The target was a DUF4913 domain-containing protein from Pseudoclavibacter, possibly a single domain of it.

Target sequence: MTGGRDAPQGAESAPGRQFATLDDFVREFIGRSCARRVDGRTRVWSARWWDSPEAVLRLRGLWQAWEALKDVPGGASLWFRDHADYHLGVLFSPDGPFESSPDVRDSTSRRGDDLPCAPPPPGHEVTGLTCSTDAAEPPARDRGRL

Starting binder sequence: MSLEEEFKEFLRRFRLRPIDQSMLAEIFEDIERNGFSPMDEKQLEFLIELYEREYPPAAEALRKILERAKQ

Backbone model:
């Protein structure tokens, strides 16, 4: 009943998409395949990542980019270089989006362990976020400076 | 002008890094697909705050877009 929502549709887990939801992506891929030692001091994490709007924005971006790149030759390498190394660096930073998260001291991971991930509360907005190809117009850009 | 058109005009007017363009596109896509939400508002506020020191005209333009979206 959960995950499938109210309308059983195959389109949400369409062929070619590896993760059906953002929560699946964060738990199954970021937390397992991109896990690092996190001590709550020099690297930080929050098992309640969905409580941070900035973290959600960055993680959804990583999910969408992964789904677009995973089947392209060299795509995983581009995903790390152009997306994951940047966003994960910010997410794990003591000065990043989890800086003031109340669970930082408990959301630790020893070497080789998965990152802790709590499920989003039922009805939380992150459960409705989609991964789509609506960003199909990749910007040919290198020149904006902030 | 539609909210989508305002976002596209914003992206043309302000030369943002590709990573910033991508983050804005995510927020817009969620608004278009699911309607304006409290998460969208907080994410736009994050970006507005991010730009306030380094790119004030972009922050001001984005604030106007946020106020439009709240209507």
């Amino acid at each position: 009943m959960t995950g499938g929502r109210d309308a059983p549709q195959g389109a949400e887990s369409a062929p070619g998409r590896q993760f059906a939801t953002l929560d699946d992506f964060v738990r199954e891929f970021i937390g397992r395949s991109c896990a690092r030692r996190v001590d709550g001091r020099t690297r930080v994490w929050s098992a309640r990542w969905w409580d941070s709007p900035e973290a959600v924005l960055r993680l959804r971006g990583l999910w969408q980019a992964w789904e677009a790149l995973k089947d392209v030759p060299g795509g995983a390498s581009l995903w790390f270089r152009d997306h994951a190394d940047y966003h994960l660096g910010v997410l794990f930073s003591p000065d990043g989006p989890f800086e003031s998260s109340p669970d930082v001291r408990d959301s630790t991971s020893r070497r080789g362990d998965d990152l802790p991930c709590a499920p989003p509360p039922p009805g939380h907005e992150v459960t409705g976020l989609t991964c789509s190809t609506d960003a199909a117009e990749p910007p040919a850009r290198d020149r904006g400076r902030l | 002008m539609s909210l989508e058109e305002e976002f596209k005009e914003f992206l043309r007017r302000f030369r943002l890094r590709p990573i910033d363009q991508s983050m804005l596109a995510e927020i817009f896509e969620d608004i278009e697909r699911n309607g304006f939400s409290p998460m969208d508002e907080k994410q736009l506020e994050f970006l507005i705050e991010l730009y306030e020191r380094e790119y004030p005209p972009a922050a001001e333009a984005l604030r106007k877009i946020l106020e439009r979206a709240k209507q």

All structures and binding effects described here came from computational prediction rather than measurement.

Candidate 1 combined the binder substitutions M23I and P38Y. M23 had packed against target L57, and P38 against target E125. The pair was predicted to impair binding severely, and the starting design remained the incumbent. No reliable binding mode emerged, and the damage could not be assigned to either substitution.

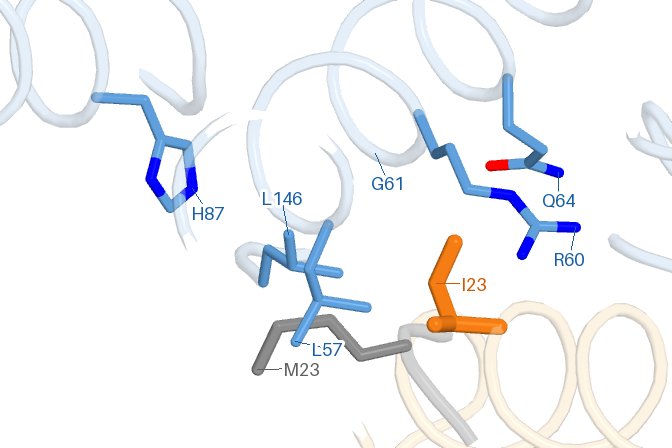
M23I near target L57, R60 and H87, with the old side chain in gray, the new one in orange and target residues in blue. Throughout, dashed lines are the polar contacts of just the one model drawn; only those that persist from model to model count as bonds in the text.

Candidate 2 carried R15L and F46K. Binder R15, in a loop, had no persistent contact, whereas F46 lay against target E54 and L57. A large predicted loss followed. The binder could not be placed with confidence, perhaps because a charged lysine covered the leucine poorly compared with an aromatic ring.

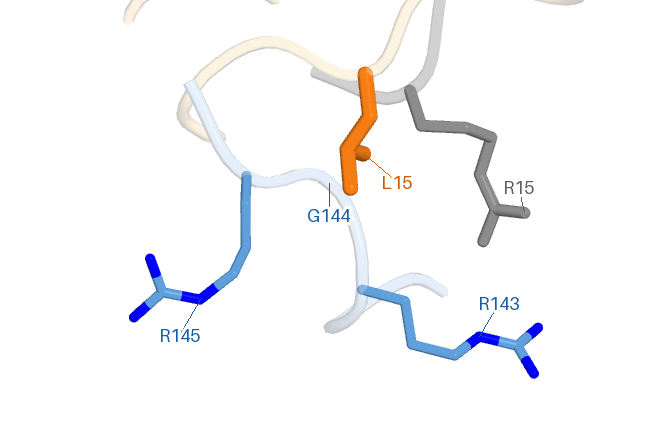
R15L, overlaid on the earlier pose, near target R143, G144 and R145.

Candidate 3 introduced E26W and Q43V. Binder E26 had touched target L57 and R60 and hydrogen-bonded to R60 and G61; Q43 had touched target P53 and L57 and hydrogen-bonded to the P53 backbone. The combination was expected to reduce affinity sharply. No dependable pose was found; tryptophan may have been too bulky, or valine too short.

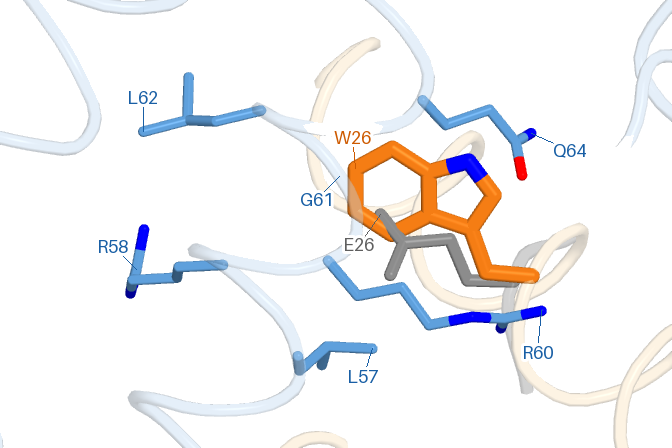
E26W, overlaid on the earlier pose, beside target L57, R60, G61 and Q64.

Candidate 4 paired E26V, at that same site by target L57, R60 and G61, with P57E, at a helix 4 position that made no steady contact. It was predicted to improve binding and became the incumbent. V26 gave up the hydrogen bonds but still packed on target L57 and R60, while binder E57 made no lasting contact. Binder D30 gained a salt bridge to target R60, M23 reached target H87, and R33 lost its packing on target T130. A compact nonpolar residue plausibly suited the site and freed the arginine for D30, although P57E may also have contributed.

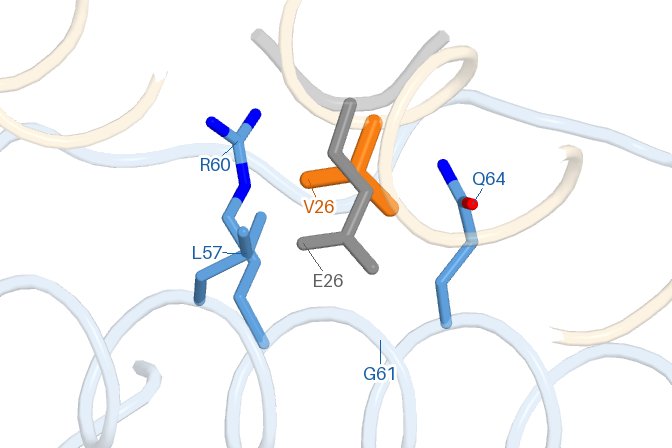
E26V beside target L57, R60, G61 and Q64.

Candidate 5 added I19A and Q43Y. Binder I19 had rested on target Y86 and H87, and Q43 on target P53 and L57. The result was a large predicted gain, and both substitutions were carried forward. In a shifted pose, A19 kept both neighbors and formed a backbone hydrogen bond to H87, while Y43 covered target P53, V56 and L57 and hydrogen-bonded to R60. Binder R17, P18 and S22 gained packing on target Y86, D82 and G61, respectively, as M39 left target V56. Alanine probably allowed a closer approach, and tyrosine offered both a ring for the nonpolar patch and a hydroxyl for the arginine; their shares could not be separated.

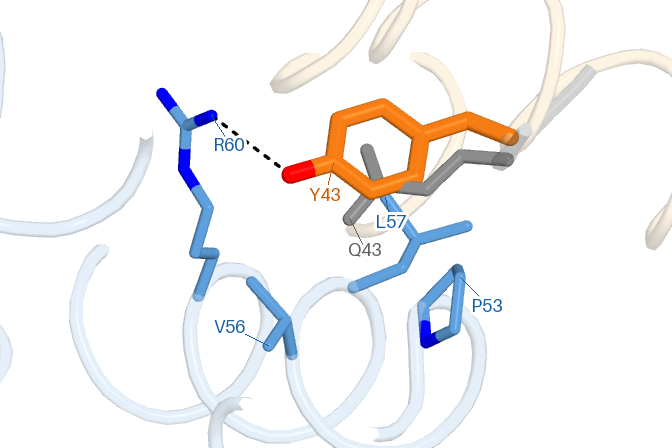
Q43Y beside target P53, V56, L57 and R60.

Candidate 6 made the substitutions A25L and L50E, where the binder had only grazed target Q64 and R58, respectively. They were predicted to destabilize the complex greatly and were dropped. L25 packed on Q64, but E50 found no steady partner. The pose moved, gaining contacts with target T130 and E54 but losing the R17, A19 and S22 interactions just acquired. Replacing a leucine with a charge may have disturbed the binder's own helix packing.

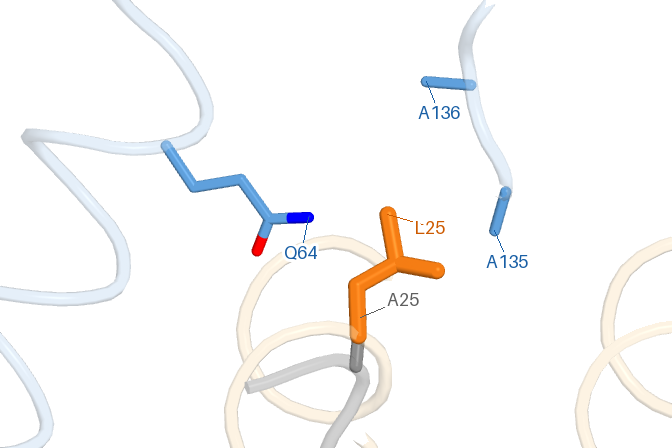
A25L near target Q64, A135 and A136.

Candidate 7 combined the reversion A19I with S22N. Binder A19 had sat against target Y86 and H87, and S22 against target G61. Affinity was expected to fall substantially. I19 kept the packing without the backbone hydrogen bond, and N22 touched target G61 and H83, but binder P18 and M23 lost target D82 and R58, respectively. The larger side chains may have held helix 2 away from the surface.

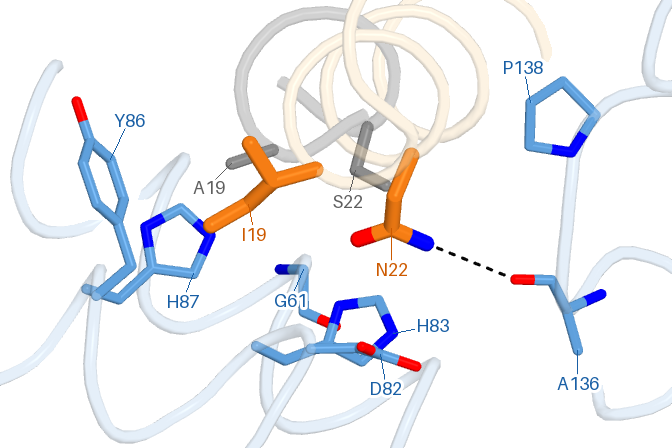
A19I and S22N near target G61, H83, Y86 and H87.

Candidate 8 carried L47Q alone, in helix 3, where the binder's leucine had packed on target L57. This was predicted to impair binding severely. No credible pose remained, suggesting that a polar amide could not replace the hydrophobic contact between the leucines.

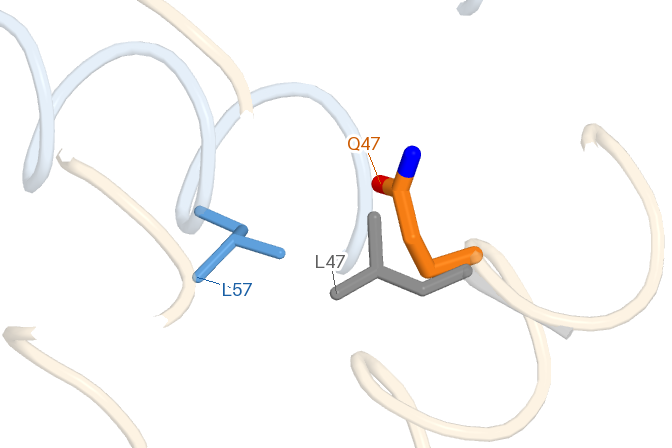
L47Q, overlaid on the earlier pose, beside target L57.

Candidate 9 introduced P18R at the start of binder helix 2, where the proline had touched target D82. A large loss was predicted. Despite its complementary charge, R18 formed no stable contact; the pose shifted and the A19 hydrogen bond to target H87 disappeared. The rigid proline had probably helped position this end of the helix.

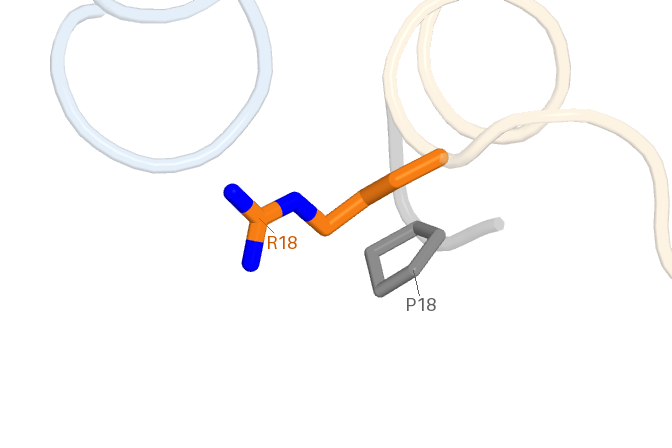
P18R, with the old binder overlaid on the new pose and no target residue close enough to be drawn.

Candidate 10 carried S22V, replacing a binder serine that lay on target G61. It was expected to enhance affinity and became the incumbent. V22 packed on both G61 and Q64 of the target, although the A19 backbone hydrogen bond was lost. Valine likely filled the space over the glycine better than serine, without the polar amide of asparagine.

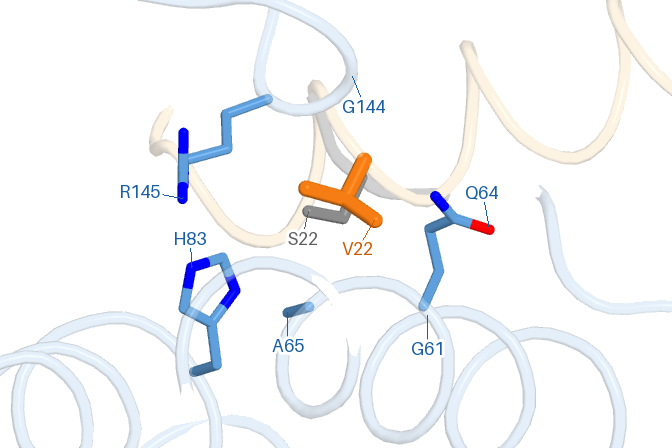
S22V near target G61, Q64, A65 and H83.

Candidate 11 introduced E29Q, where the binder's glutamate had only brushed target Q64 and S132. Predicted binding was essentially unchanged, so the incumbent stood. Q29 hydrogen-bonded to Q64, but an exposed bond at the rim may have offered little advantage over bonding to water.

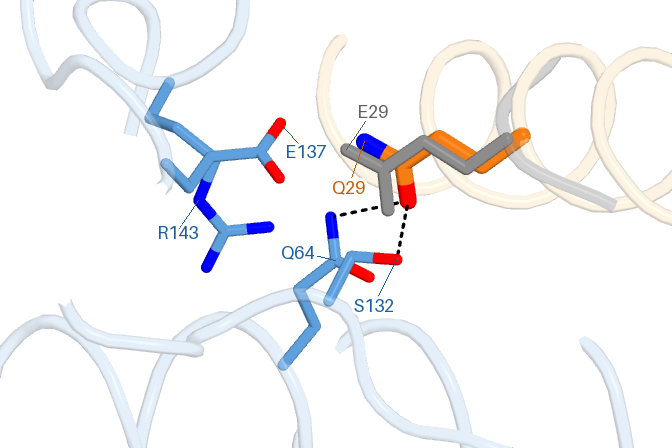
E29Q near target Q64 and S132.

Candidate 12 carried M23T. The binder's methionine had by then spanned target L57, R58 and H87. The substitution was predicted to destabilize the complex markedly. No pose could be assigned confidently, probably because a short, branched side chain could not bridge the two target helices, which would also fit the earlier M23I candidate.

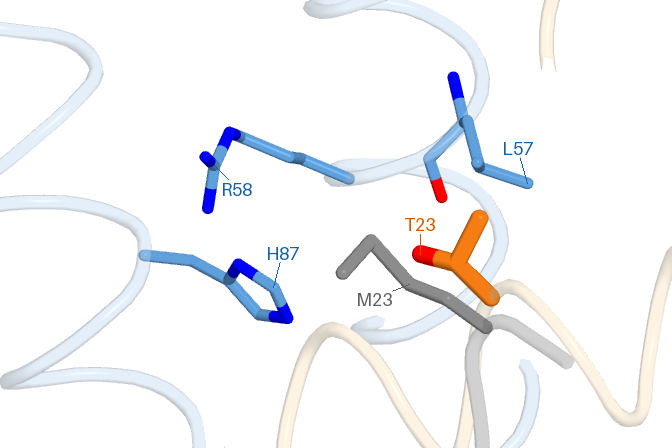
M23T, overlaid on the earlier pose, beside target L57, R58 and H87.

Candidate 13 introduced A25M at a binder position then lacking steady contact. There was no appreciable predicted gain or loss, and it was not retained. M25 touched target G144 and R145, and binder E29 hydrogen-bonded to target S132. These peripheral contacts apparently added little. The tolerance for methionine also hinted that L50E, rather than bulk at position 25, had harmed candidate 6.

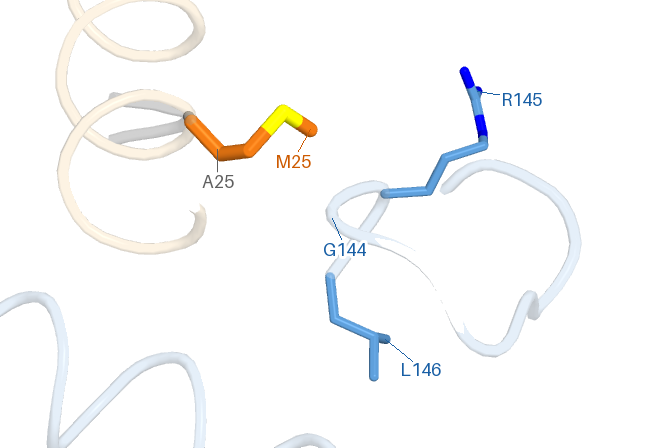
A25M near target G144, R145 and L146.

Candidate 14 paired A19V with D30L. Binder A19 had packed on target Y86 and H87, and D30 had formed the salt bridge to target R60. Together they were expected to reduce affinity drastically. The model gave no trustworthy pose. Leucine could not pair with the arginine, and valine may have crowded the aromatic rings; either could have been responsible.

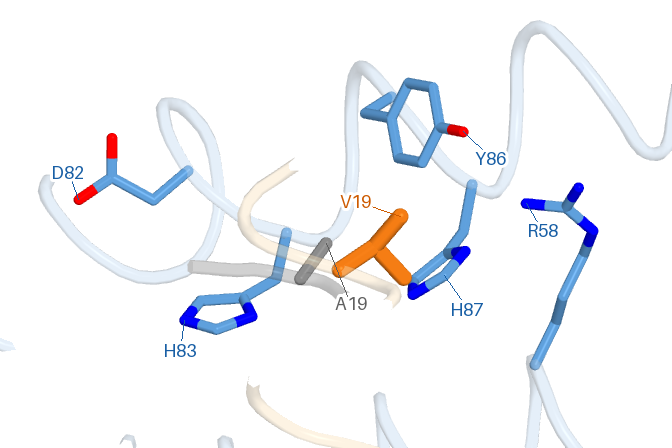
A19V, overlaid on the earlier pose, near target H83, Y86 and H87.

Candidate 15 combined A25S and F46H. Binder A25 had no regular partner, while F46 lay on target E54 and L57. A large predicted loss ruled the pair out. The binding mode became uncertain, plausibly because histidine, like lysine before it, was too polar at position 46, though neither was tested alone.

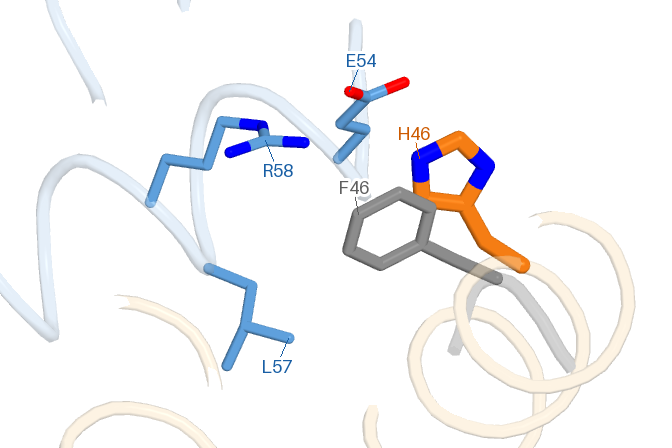
F46H, overlaid on the earlier pose, beside target E54, L57 and R58.

Candidate 16 carried Y43R and L47F. Binder Y43 had covered target P53, V56 and L57 and hydrogen-bonded to R60, and L47 had touched target L57. Binding was predicted to be greatly impaired. No convincing pose was obtained; the new arginine may have repelled target R60, and phenylalanine may have overfilled the leucine's space.

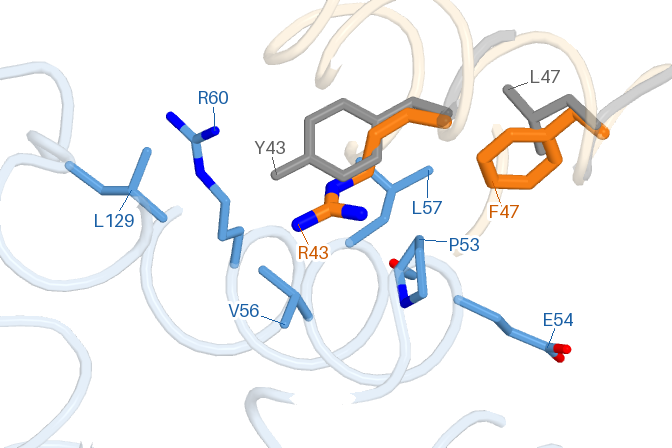
Y43R and L47F, overlaid on the earlier pose, near target P53, V56, L57 and R60.

The best design overall was candidate 10, which carried I19A, S22V, E26V, Q43Y and P57E. It had a confidently modelled interface and a large predicted gain over the start.

Final binder sequence: MSLEEEFKEFLRRFRLRPADQVMLAVIFEDIERNGFSPMDEKYLEFLIELYEREYPEAAEALRKILERAKQ

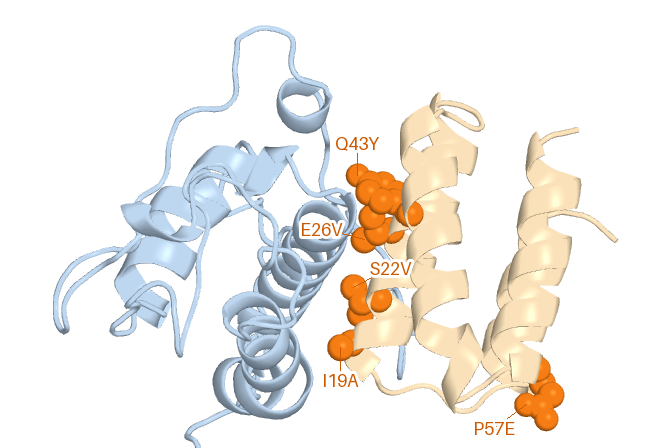
The final complex, with the target in pale blue, the binder in pale orange and side chains that differ from the start as orange spheres.

The predictions favored a binder that surrounded target L57 with hydrophobic side chains from helices 2 and 3: M23, V26, I27, Y43, F46 and L47. Single substitutions supported a long nonpolar residue at binder position 23, a nonpolar one at 47, proline at 18 and valine over target G61 at 22. Paired substitutions suggested, less directly, alanine at 19 against target Y86 and H87, a compact nonpolar residue at 26 and phenylalanine at 46. They also pointed to tyrosine at 43 and aspartate at 30 as partners for target R60. The predictions disfavored polar or charged residues around target L57, shortening of binder M23 and probably bulk at position 19, while extra rim contacts from binder positions 25 and 29 brought no expected benefit.